# Variants of a minibinder against a HEPN domain-containing protein

The target is a HEPN domain-containing protein from Pseudomonadota.

Target sequence: MGIKGETCIGFLESSQEFLLSAELVLNKTHGVFLPAYFLLGRSIELSLKAFLLHRGLPIKELRKKKYGHNLVTLLNESLNKGIEKEIAINNVEKGVIELLSYDYADKRFEYRITGGQYCLPLIDVTCEIAKKLAFMDLNNLCYPD

Starting binder: MRISIKEAKELAERIRNGDPIEPQDVLVYDDNGRQVARFVIIGQPKPPAADQILRYLDAIEAQ

The predicted pose of the binder on its target:
Amino acid sequence: MGIKGETCIGFLESSQEFLLSAELVLNKTHGVFLPAYFLLGRSIELSLKAFLLHRGLPIKELRKKKYGHNLVTLLNESLNKGIEKEIAINNVEKGVIELLSYDYADKRFEYRITGGQYCLPLIDVTCEIAKKLAFMDLNNLCYPD
Amino acid sequence: MRISIKEAKELAERIRNGDPIEPQDVLVYDDNGRQVARFVIIGQPKPPAADQILRYLDAIEAQ
Repeated sequence: MGIKGETCIGFLESSQEFLLSAELVLNKTHGVFLPAYFLLGRSIELSLKAFLLHRGLPIKELRKKKYGHNLVTLLNESLNKGIEKEIAINNVEKGVIELLSYDYADKRFEYRITGGQYCLPLIDVTCEIAKKLAFMDLNNLCYPD
Repeated sequence: MRISIKEAKELAERIRNGDPIEPQDVLVYDDNGRQVARFVIIGQPKPPAADQILRYLDAIEAQ
């Protein structure tokens, strides 16, 4: 098994690895554990990027600051490109991604803040949407690798 | 501290208005006793976060 780098398959495989990592960590931790939110945010980011590559968005576009780690921008573009034909995403799940992005996009989960606040969505719903996205059925269309 | 969704919305409105908010660790519960969010306030929150919080809480209630 290998990671194909910055390809549809590569991003999706990496997304699944971050999801697994988050699940393992959550099994062993109690209370607020910010690294779990980081891992779930990265899984969601990579899943959305995999979908966008599948729909023809060039890798150079995904590297731009507009996308980067901004889960809201990635979600909105994915919705515009028809991700809901693959995955049912209800309003709570969209809200979870939006709330998560507020802290995730500014790297507040890996660089702990000293002021302001964390607004943490339900960890269970965050895991559920991350899993839905990481296991999208894009396998037949995640070529040419 | 445990608060209701209604109380969490009131807190978000205070954040939007720029009211002073004390550091606190707030667990938000729905009417069925299920935790639906957690706010960890370390210093004065910025008003734009309130809109994201309110949209999320509204979505939880409409579920």

All structures and binding effects described here come from computation rather than measurement.

## 1. I60M

The binder is changed by I60M, with no net effect on predicted binding. The starting design, our first reference, cannot be placed reliably on the target. In the mutant, M60 on helix 2 rests against target V92, but this brings no overall advantage, so I60 stays.

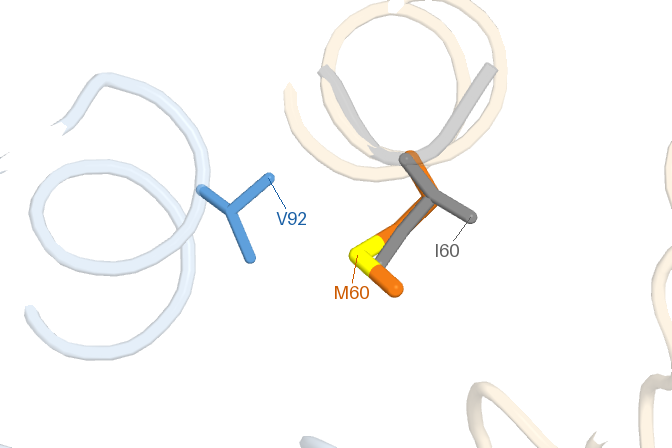
I60M beside target V92, with the old side chain in gray, the new one in orange and the target in blue. In every panel, a dashed line is a polar contact in that particular model; the discussion ignores those that don't recur across predictions.

## 2. F39K

F39K gives a worse predicted binder. Neither version docks convincingly, so contacts cannot explain the loss. Plausibly, this position on strand 3 needs a nonpolar side chain and tolerates a charge poorly.

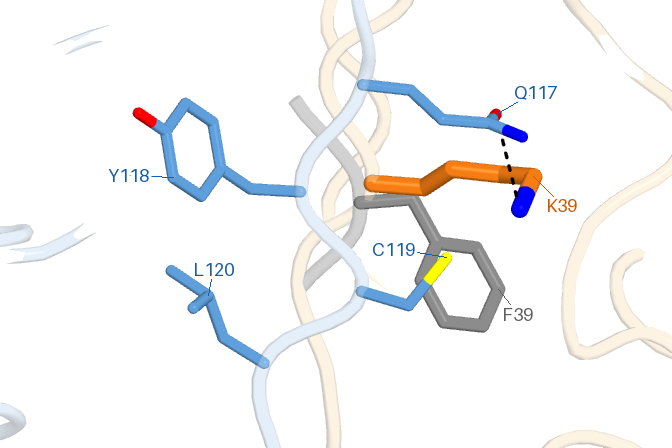
F39K with target Q117, Y118, C119 and L120.

## 3. A59M

A59M leaves predicted binding essentially unchanged. The binder's placement remains uncertain with the longer side chain on helix 2, and the reference keeps its alanine.

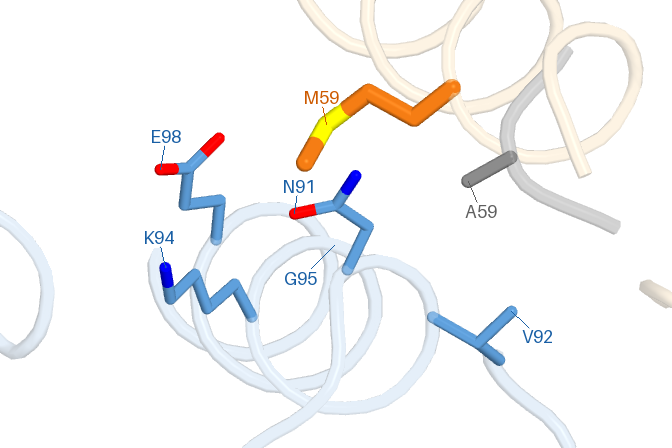
A59M with target N91, V92, K94, G95 and E98.

## 4. R38E

With R38E, the mutant is predicted to rank alongside the reference. Neither has a dependable binding mode, but the indifference to a charge reversal suggests that charge at this strand 3 position is not what limits the design.

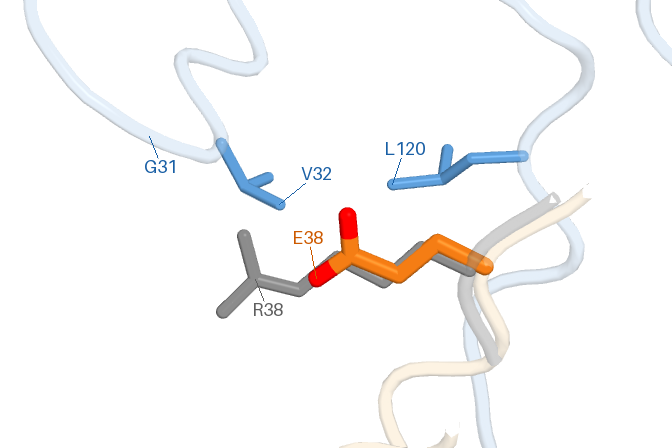
R38E with target G31, V32 and L120.

## 5. Y56R

Against this target, Y56R is computed to be unfavorable. An aromatic ring on helix 2 gives way to a flexible, positively charged side chain. Without a trustworthy complex, we cannot tell whether the lost ring or the added charge matters more.

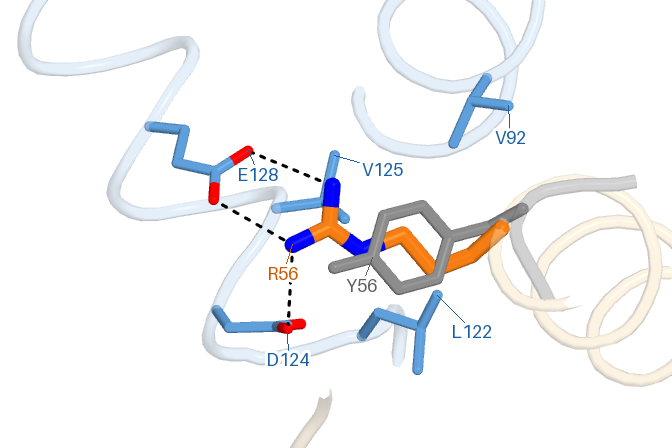
Y56R, with the old binder laid onto the new pose, and target V92, L122, D124, V125 and E128.

## 6. Y56F

The swap Y56F has no net effect on modelled binding. Docking is still unresolved, but phenylalanine keeps the ring and drops only the hydroxyl, which therefore seems dispensable in this background. The reference retains Y56.

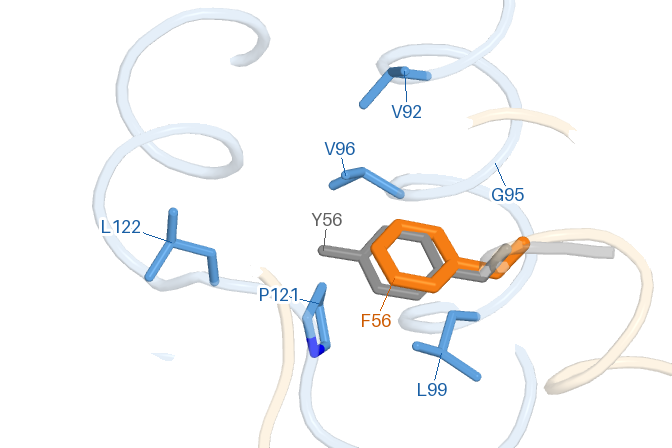
Y56F with target V92, G95, V96, L99, P121 and L122.

## 7. F39Y

F39Y brings no appreciable change in predicted binding. There are no reliable contacts to compare, though an added hydroxyl is apparently easier to accept here than the charge of lysine.

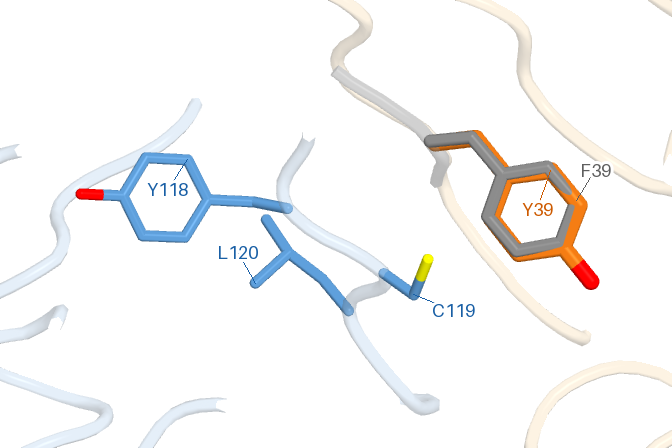
F39Y with target Y118, C119 and L120.

## 8. Y56K

Y56K weakens predicted binding. The geometry is again uncertain, so the evidence lies in the series: lysine and arginine both cost something, while phenylalanine does not. Position 56 appears to prefer an aromatic ring to a positive charge.

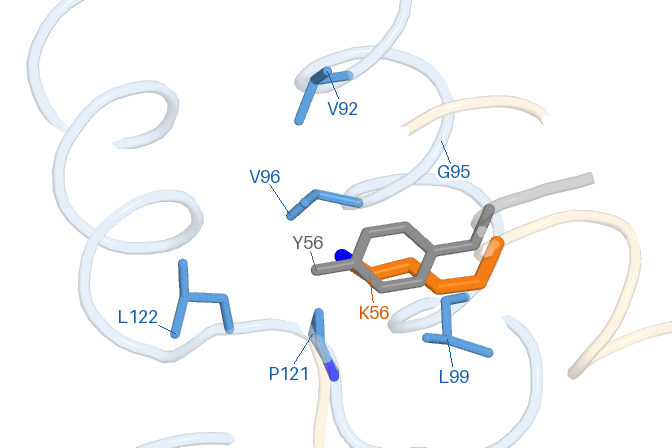
Y56K with target V92, G95, V96, L99, P121 and L122.

## 9. A37L

With A37L, the mutant is predicted to rank above the reference. The binder now settles into a defined position, with L37 on strand 3 just brushing target L99, C119, L120 and P121. These contacts are light, but leucine reaches farther than alanine toward this hydrophobic patch, which may be enough to seat the strand. This mutant becomes the reference.

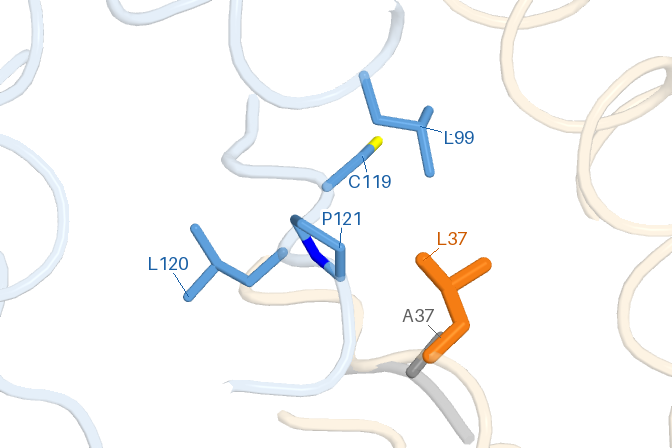
A37L with target L99, C119, L120 and P121.

## 10. K46R

K46R is neutral for computed binding. Either residue in this binder loop makes a hydrogen bond involving the backbone with target Q117, and the arginine puts its positive charge close to that of target R108. Elsewhere, binder L37 settles onto target L120, while binder Q52 leaves target Y102. The swap preserves the charge and the small shifts may offset each other, so the reference stands.

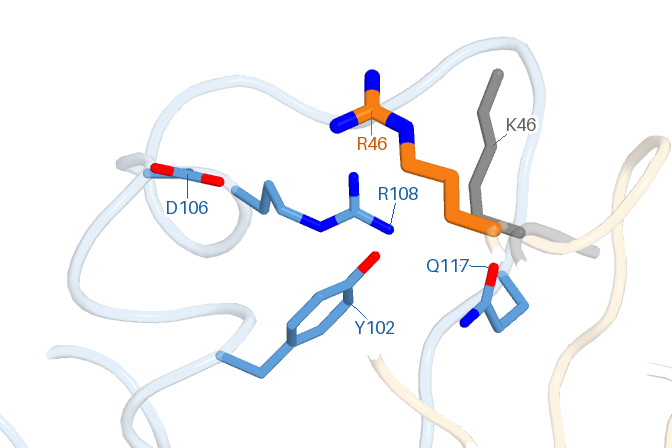
K46R with target Y102, D106, R108 and Q117.

## 11. G43H

The binder is changed by G43H, and predicted binding suffers. In the reference, loop residue G43 forms a main-chain hydrogen bond with target G116; with histidine, the binder no longer has a well-defined placement. Such a close approach of backbones probably depends on glycine's small size or its conformational freedom.

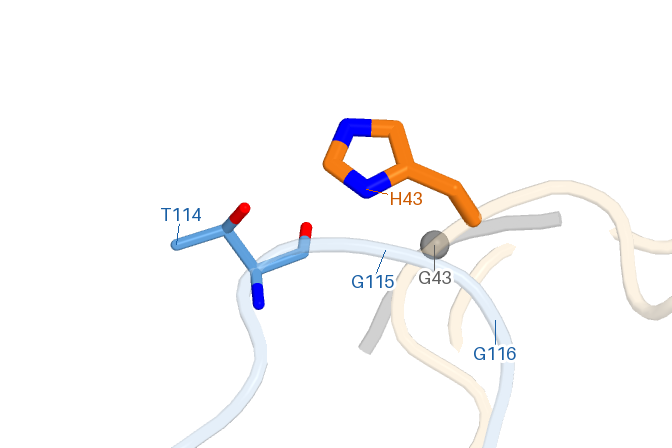
G43H with target T114, G115 and G116.

## 12. V40I

V40I gives a better predicted binder. The backbone hydrogen bond from this strand 3 residue to target Y118 is preserved, and isoleucine also reaches target V32. Binder R34 picks up a contact with target L122 as well. Isoleucine keeps the beta branching that suits a strand, and its extra carbon likely buries more nonpolar surface. V40I joins A37L in the reference.

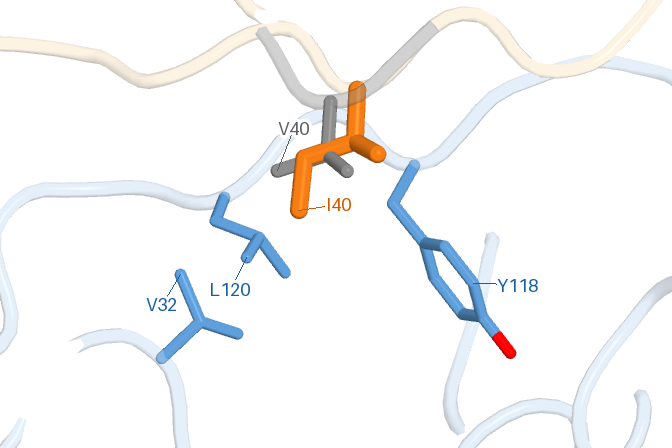
V40I with target V32, Y118 and L120.

## 13. Y56V

Y56V greatly weakens predicted binding. In the reference, Y56 lies across G95, V96 and L99 of a target helix, whereas the valine mutant cannot be docked with confidence. A helical glycine leaves a shallow hollow that a flat ring can cover. Valine is probably too short to do so, and it is also a poor helix former. Taken with the earlier swaps here, this suggests that being nonpolar is not enough and the ring itself matters.

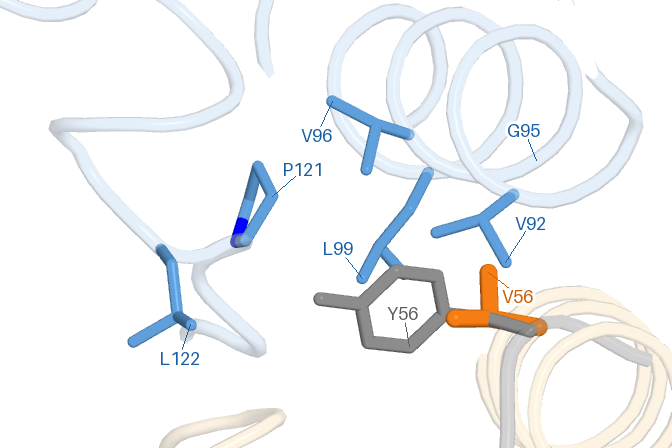
Y56V with target V92, G95, V96, L99, P121 and L122.

## 14. K46E

With K46E, the mutant is predicted to rank far above the reference. Lysine offers only the backbone hydrogen bond to target Q117. Glutamate keeps it, forms a salt bridge with target R108, hydrogen bonds to target Y102 and Q117, and nestles against those two residues and G116. Binder Q52 also comes to rest on target L99.

Since arginine changes little here, the sign of the charge is the likely cause: a carboxylate complements R108 and can accept hydrogen bonds from its neighbors. K46E is carried forward.

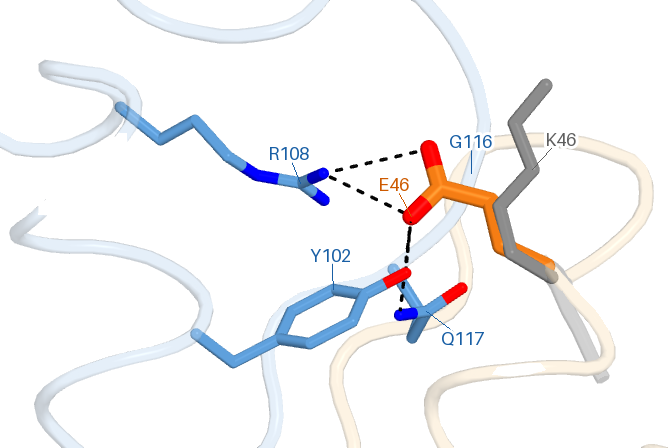
K46E with target Y102, R108, G116 and Q117.

## 15. F39I

Against this target, F39I is computed to be favorable. The contacts do not explain why: F39 sits against target C119, whereas I39 only grazes target Y118 and C119, and binder E46 loses its packing against target Y102. Perhaps a compact, beta-branched residue supports strand 3 better while staying nonpolar, as the lysine result suggests it should. F39I enters the reference.

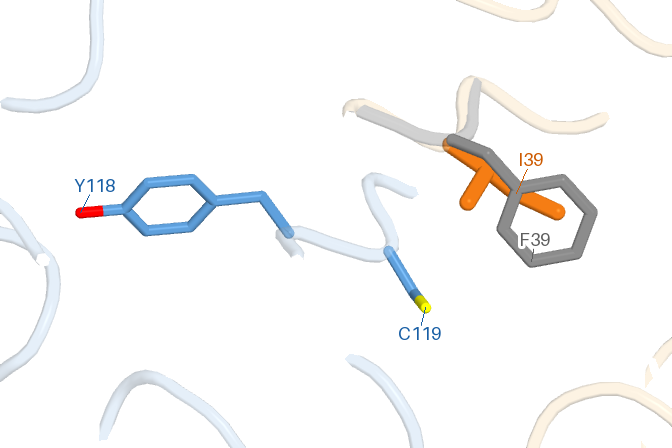
F39I with target Y118 and C119.

## 16. A49L

The swap A49L severely impairs modelled binding. A49, on helix 2, tucks against target Y102 and Q117. Leucine keeps both contacts and extends to target C119, which binder I39 now also presses against. However, binder E46 loses a hydrogen bond to target Q117 and its packing against target G116. The bulky side chain may be disturbing that polar network, at a cost the extra packing cannot repay.

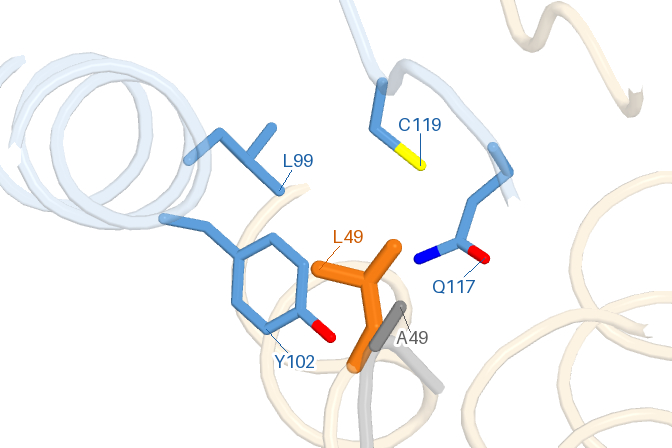
A49L with target L99, Y102, Q117 and C119.

## 17. P48S

P48S brings no real change in predicted binding. The helix 2 proline only skims target Y102, while serine hydrogen bonds to it; meanwhile binder E46 slips away from target G116. A new hydrogen bond often gains little because it replaces one to water, which may be the case here. P48 stays.

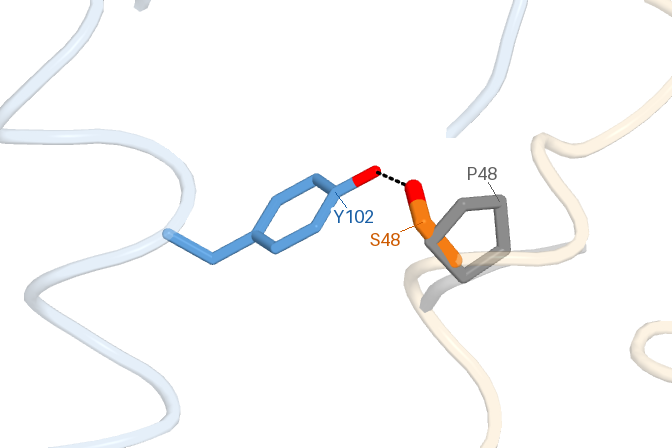
P48S with target Y102.

## 18. A49Q

A49Q leaves predicted binding about where it is. Glutamine retains the packing against target Y102, reaches target C119 and hydrogen bonds to target Q117. Around Q117, binder I15 and I41 gain contacts, while binder P45 loses its packing and E46 loses both packing and a hydrogen bond. Binder I39 also closes onto target C119.

Size alone therefore cannot explain the leucine result. Both larger residues disturb E46, but glutamine supplies its own hydrogen bond to Q117, which may compensate. The reference keeps A49.

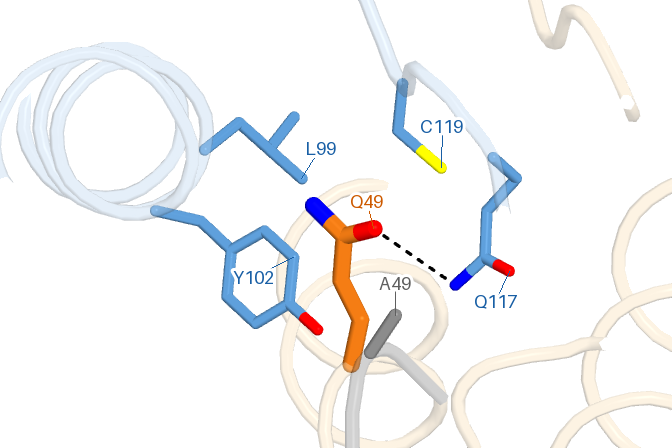
A49Q with target L99, Y102, Q117 and C119.

## The resulting design

The best design carries A37L, F39I, V40I and K46E. It is predicted to bind far better than the start, with a confidently modelled interface.

Final binder: MRISIKEAKELAERIRNGDPIEPQDVLVYDDNGRQVLRIIIIGQPEPPAADQILRYLDAIEAQ

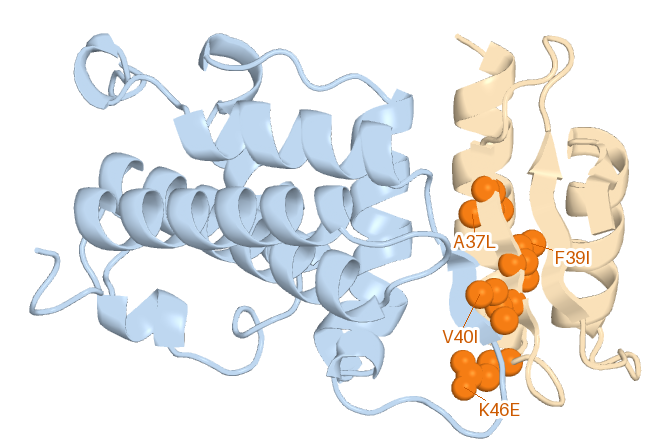
The whole final complex, with the target in pale blue, the binder in pale orange and the side chains introduced by A37L, F39I, V40I and K46E as orange spheres.

## What this target wants from a binder

The predictions favor a binder that pairs backbone to backbone with the target strand and the loop before it: binder R38 with target L120, I40 with Y118, and I42 and G43 with G116. Aliphatic side chains suit this stretch, with leucine at 37 against target L120, isoleucine at 39, and isoleucine at 40 reaching target V32. Binder I42 covers target I113, T114, G115 and Y118, and position 43 is best left as glycine.

They also favor glutamate at binder position 46, facing target R108, Y102 and Q117, with alanine nearby at 49, where glutamine is tolerated. On helix 2, position 56 calls for an aromatic ring over target G95, V96 and L99. The model adds a salt bridge from binder R55 to target E98 and contacts from binder A59, I60 and Q63 to target V92, although these mutants do not establish their importance.

The predictions argue against a positive charge at binder positions 39, 46 or 56, a short side chain such as valine at 56, histidine in place of G43, and nonpolar bulk at 49, where added contacts appear to come at the expense of the polar network around E46.